The target is an S-protein homolog from Saponaria officinalis.

Target sequence: MNSYKKINAFILTLFLLSNVFITSSCSSSIQDNNDVSKVVPNLHFCYSLMPNTLIHIANYLNQGAALTVHCKSKDDDLGTQILDFGRYFEFRFKPNFWGTTLFYCDFSWSGGKQHIDIYKYKRDLHRCCDNCVWNVDNMGMHGINKFTIKSDVEFTWNTTI

Starting minibinder sequence: VEVTVEDENGDVVVIDGSDDDDEDDNDIYVRVSLPVPDEDNGDIIIVDRYIRYFRKNGKQYKKIWTQ

Structure prediction before any mutation:
Amino acid sequence: MNSYKKINAFILTLFLLSNVFITSSCSSSIQDNNDVSKVVPNLHFCYSLMPNTLIHIANYLNQGAALTVHCKSKDDDLGTQILDFGRYFEFRFKPNFWGTTLFYCDFSWSGGKQHIDIYKYKRDLHRCCDNCVWNVDNMGMHGINKFTIKSDVEFTWNTTI
Amino acid sequence: VEVTVEDENGDVVVIDGSDDDDEDDNDIYVRVSLPVPDEDNGDIIIVDRYIRYFRKNGKQYKKIWTQ
């Protein structure tokens, strides 16, 4: 049985209005940590199953290239943003109760373009929790794990028109 | 600080303020850093643009302001 499901039920009933967390999630994470030898996927967990979640997308393209970003979900279109070097686009939302929240973005600049799922609840809840950072550079889009501070989700540019 | 509200078509509208104080879990808050020229000397300064996407009576709106 997936221990995350048990934790969801407890957290939802007690703390819909607060950010206090139940320690039973910690116990499961501790046991999982002992046996991973080379790959250390998601050894950490978020303090909430519906955190107020921030997506931060920063432009680090070389030579002042502007980055065009257009993010959407099923119900919302966040508009097209043009980011100069070193600038960012952020958006904040609360994941839905069903755990199916999805945002996707189209990125383009003079050197390439790409379409990615910038946020998927199942992928991202326990890797970046409430603060999902994406650094965008000439090599691609790099999703940062909140706990390791290393990129753990990577997408490359499509350079074909 | 100037605040505008736009409907789904991008038209500026006036919304009754009595419902403006209710945050909804379905709201999405956007922040974008923008370089703009300083009106006094033309130096580039950074301001933040904020957008709140919300629903009222089944229709989508966005509230836009800068800081």

All structures and binding effects described here are computed, and only experiments could confirm them.

What happens when the binder's second strand takes the change Y29W?

The change is predicted to be neutral, so the starting design remains the current lead. Either residue forms a backbone-to-backbone hydrogen bond with target R92, a contact that needs no particular ring. Binder R31 loses its hydrogen bond to target Y88 at no evident cost.

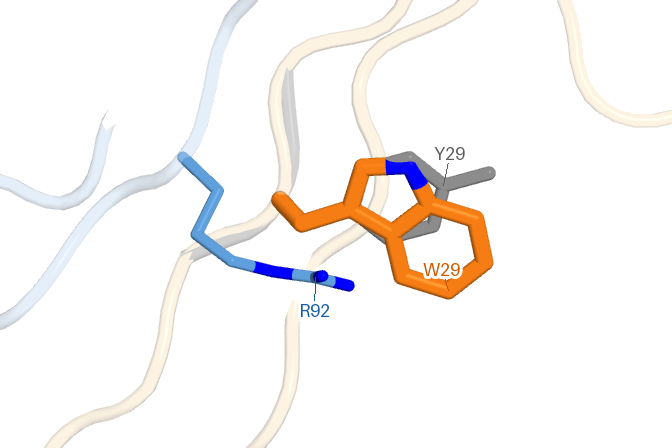
Y29W beside target R92, with the old side chain gray, the new one orange and the target blue. In every panel, a dashed line is a polar contact in that particular model; the text counts only contacts that most of the models share.

How does I46Q, in the binder's third strand, fare?

Predicted affinity holds level, and the candidate is set aside. Isoleucine rests against target R87, whereas glutamine hydrogen-bonds to target Y88. The two contacts may be of similar worth.

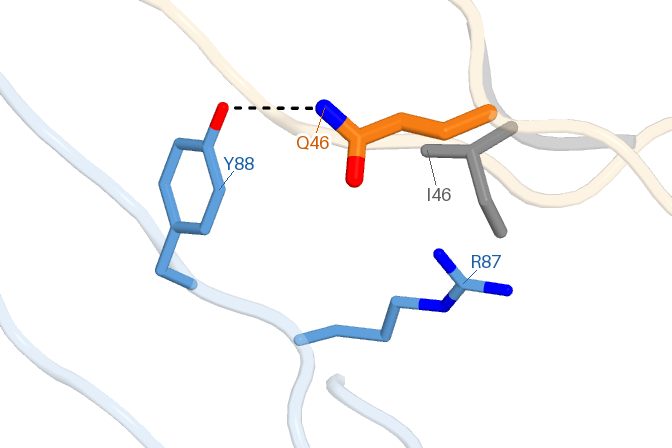
I46Q with target R87 and Y88.

What does Q60K do in the binder's fourth strand?

Predicted affinity increases, and this candidate becomes the current lead. Glutamine's hydrogen bond to target D76 gives way to one from lysine to the backbone of target D75, which binder R55 stops bonding to. A positive charge plausibly suits this loop of aspartates, although the lysine forms no salt bridge.

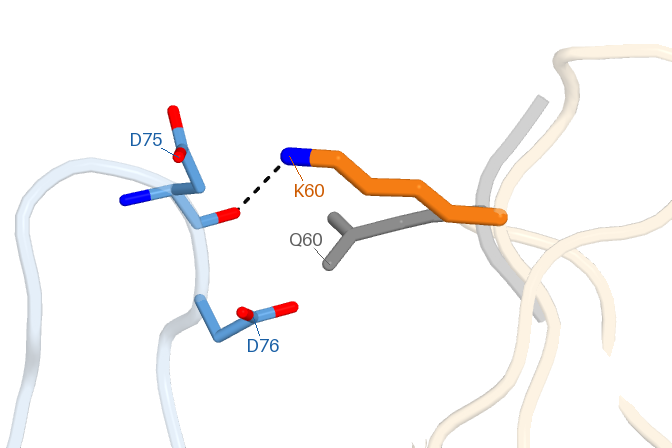
Q60K with target D75 and D76.

What if that lysine becomes leucine, K60L?

The candidate underperforms in silico. Leucine's side chain cannot hydrogen-bond and only grazes target D75 and D76. Binder R55 regains its bond to the D75 backbone, but this apparently does not make up for the lysine, which stays.

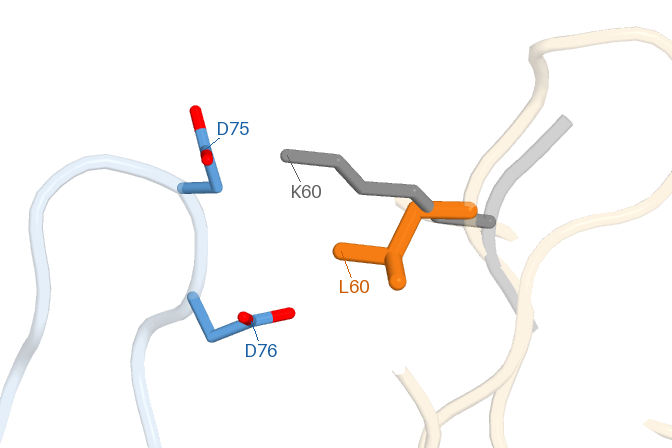
K60L with target D75 and D76.

How does reversing the charge with K60E compare?

It is computed to be unfavorable and is not kept. The bond to the backbone of target D75 disappears, and glutamate sits near the negative charge of target D76, where repulsion is likely. Binder I28 also loses contact with target F91.

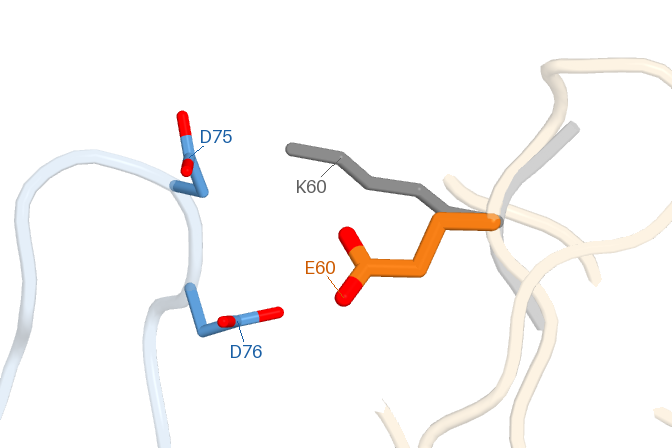
K60E with target D75 and D76.

What comes of Y53H in the binder's third strand?

This candidate outperforms the current lead in silico, so Y53H is carried forward with Q60K. Tyrosine lies against target L78 and hydrogen-bonds to its backbone, while the smaller histidine keeps only the packing. The contacts do not explain the gain.

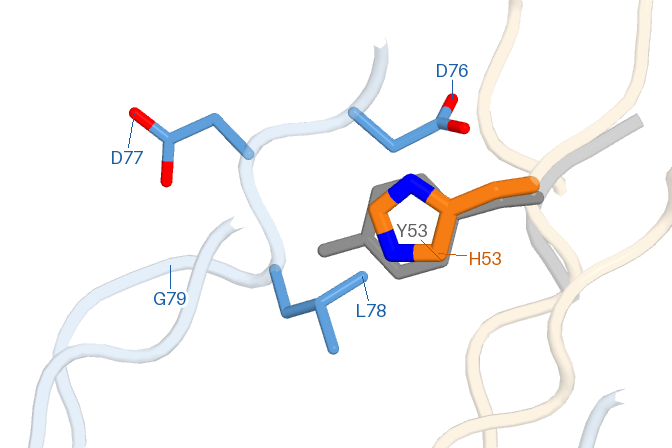
Y53H with target D76, D77, L78 and G79.

Does I44L, in the same binder strand, make a difference?

Predicted affinity is essentially unchanged, and isoleucine stays. Neither isomer makes a lasting contact with the target, so moving the side chain's branch point probably goes unfelt at the interface.

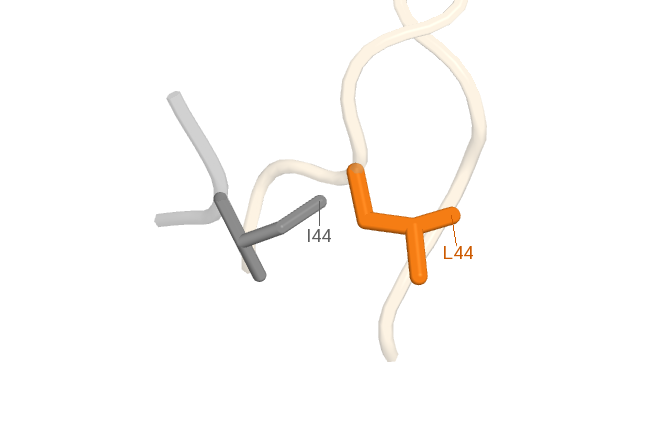
I44L on the binder, with no target residue close enough to draw.

With H53 now in the binder, what does K60E do?

Predicted affinity decreases, and lysine is retained. Glutamate again gives up the bond to the backbone of target D75 and brings its charge close to target D76. Binder D48 gains a hydrogen bond to target Y88, which seems too little to compensate.

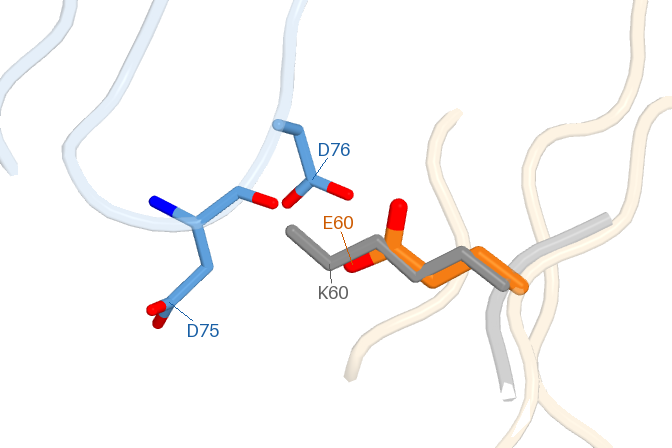
K60E in the H53 binder, with target D75 and D76.

What is the effect of removing a hydroxyl from the binder's second strand with Y29F?

The candidate performs about as well as the current lead in silico and is not adopted. Phenylalanine preserves the backbone pairing with target R92, as tryptophan does. The main chain appears to be what counts here, though only aromatic residues have been compared.

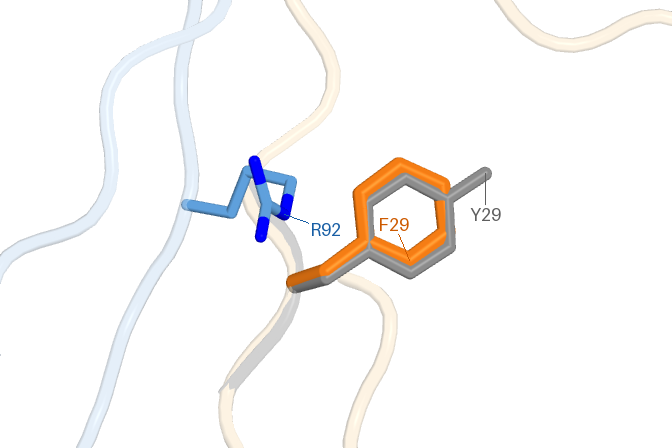
Y29F with target R92, the old binder laid onto the new pose.

What if the neighboring binder residue takes a charge, as in I28K?

The change is predicted to be deleterious and is dropped. Isoleucine nestles against target D76, L78, F91 and F103. Lysine finds no stable partner, and the binder sits differently on the target. Despite the nearby aspartate, this patch is mostly hydrophobic and probably accommodates a charge poorly.

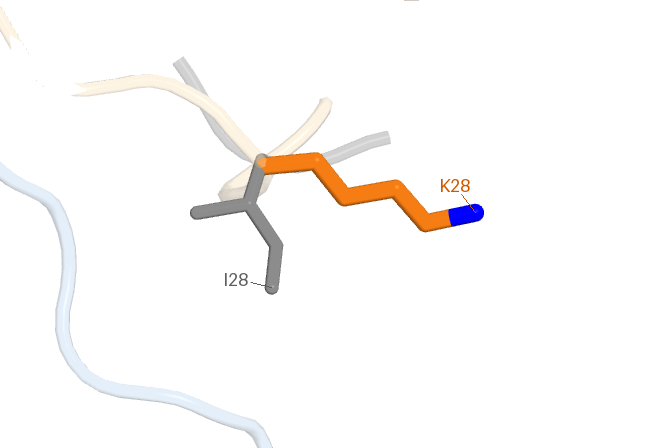
I28K, the old binder laid onto the new pose, with no target residue drawn.

How does a small nonpolar residue do there, with I28A?

This candidate is far less likely to bind, by the model, so isoleucine stays. The binder can no longer be placed reliably on the target, leaving no new contacts to interpret. Alanine is presumably too short to fill the space by target L78, F91 and F103. Together with I28K, this suggests that the position needs nonpolar bulk.

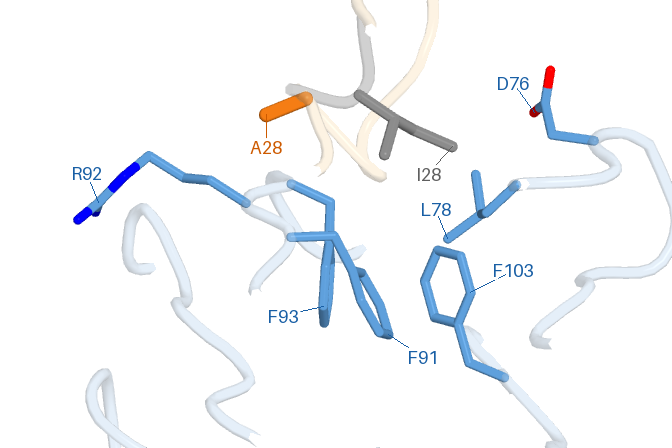
I28A laid onto the earlier design's pose, with target D76, L78, F91, R92, F93 and F103.

What follows from K60N, which puts a short amide in the binder's fourth strand?

The change is computed to be unfavorable, and the current lead stands. Asparagine only brushes target D75, without lysine's hydrogen bond to that backbone. Since glutamine also trails lysine, polarity alone seems insufficient, and positive charge, reach or both may matter.

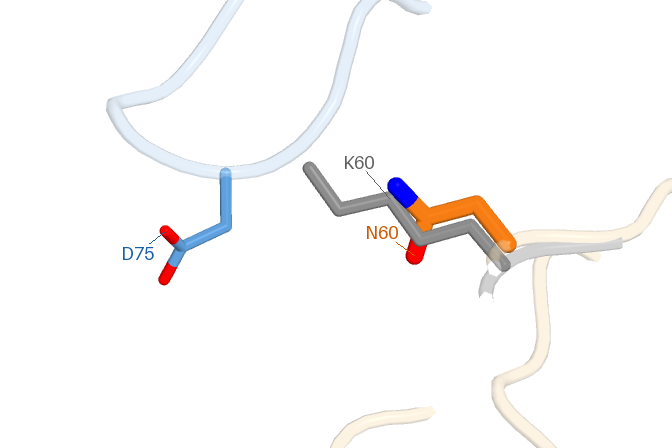
K60N with target D75, the old binder laid onto the new pose.

How does the binder respond to P35L in its second strand?

Predicted affinity increases greatly, making this candidate the current lead. Proline hardly reaches target D84, whereas leucine packs against both D84 and R87 of the target. Binder S33 also gains packing and a hydrogen bond with R87. Leucine may cover the nonpolar stems of these charged residues, and removing proline may let the strand settle closer.

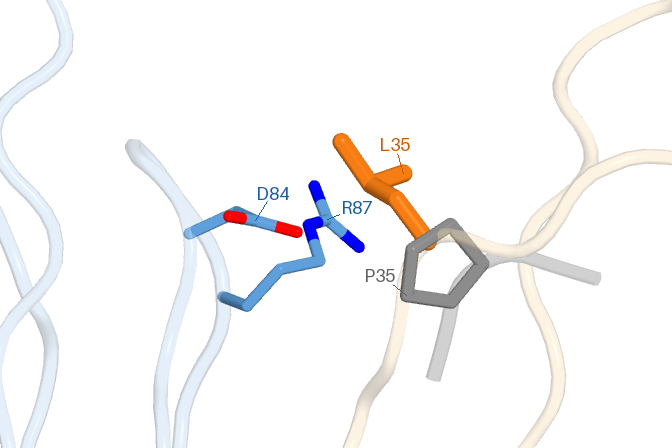
P35L with target D84 and R87.

What about a leucine in the binder's first strand, E6L?

It is predicted to be neutral and is left out. Neither glutamate nor leucine engages the target consistently, so the added hydrophobic surface probably has nothing there to cover.

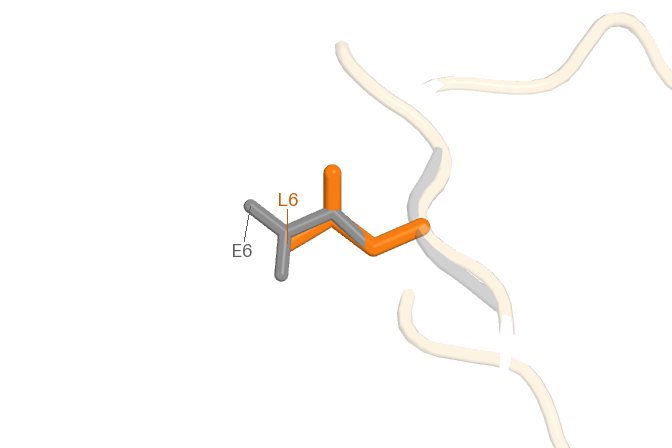
E6L on the binder, with no target residue close enough to draw.

Does G17E, in a binder loop, shift the prediction?

The candidate is about as likely to bind as the current lead, by the model, and glycine stays. The position has no persistent target contact before or after, which may be why an acid is tolerated here but not at binder position 60.

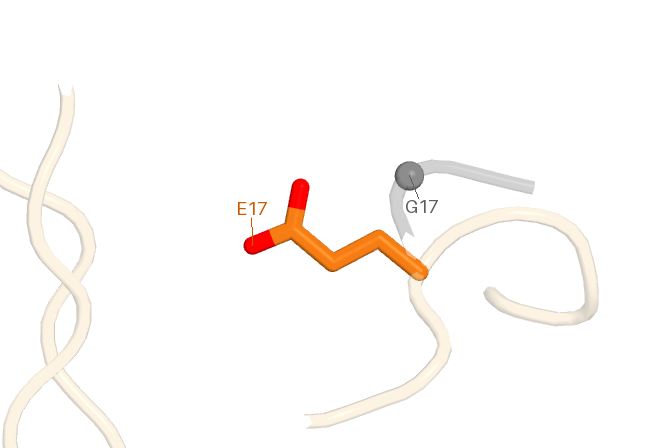
G17E on the binder, with no target residue near enough to show.

What does N41T do in another binder loop?

Computed binding stays much the same, so the change is not kept. One small polar residue replaces another, and neither holds a contact with the target.

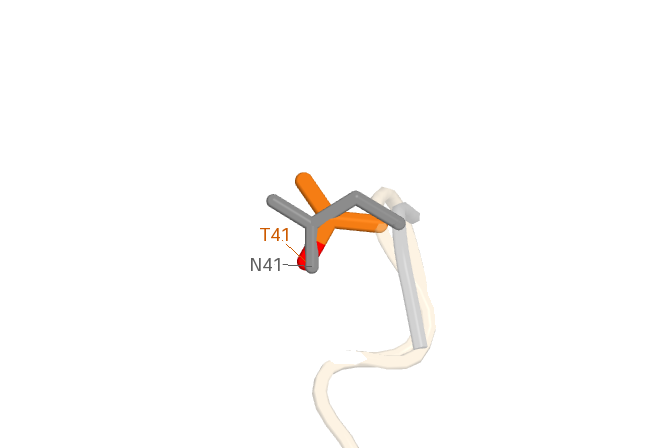
N41T on the binder, with no target residue in range.

The best design overall carries Q60K, Y53H and P35L. It far outperforms the starting design in silico, and its interface is predicted with confidence.

Final sequence: VEVTVEDENGDVVVIDGSDDDDEDDNDIYVRVSLLVPDEDNGDIIIVDRYIRHFRKNGKKYKKIWTQ

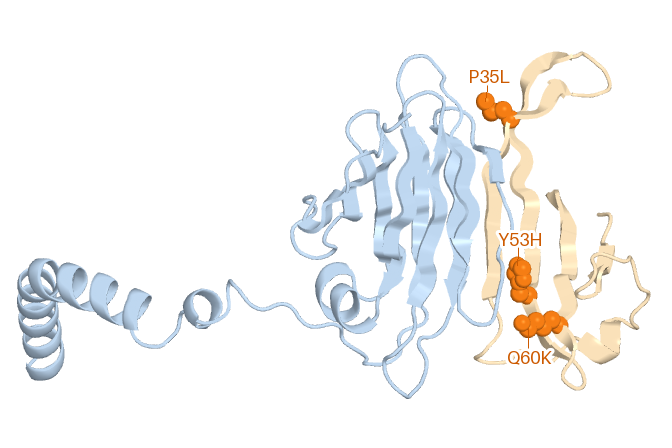
The final complex, with the target pale blue, the binder pale orange and the side chains that differ from the start as orange spheres.

The predictions favor a binder whose second strand pairs with a target strand, joining the backbones of binder Y29, R31 and S33 to those of target R92, E90 and Y88. Nonpolar side chains line this pairing. Binder I28 supplies bulk against target L78, F91 and F103, binder V30 and V32 meet target F89, and binder L35 covers target D84 and R87 where proline scarcely reaches.

Around this core, the favored design complements the target's charges. Binder K60 hydrogen-bonds to the backbone of target D75, while binder R55, R31 and D25 form salt bridges with target D76, E90 and K94, respectively, although no candidate tests those bridges directly. Histidine is preferred to tyrosine at binder position 53, beside target L78, for reasons that remain unclear.

The changes tried at binder positions 6, 17, 29, 41, 44 and 46 make little computed difference. The predictions argue against a tiny or charged residue at binder position 28, proline at 35, and an acidic or uncharged replacement for the lysine at 60.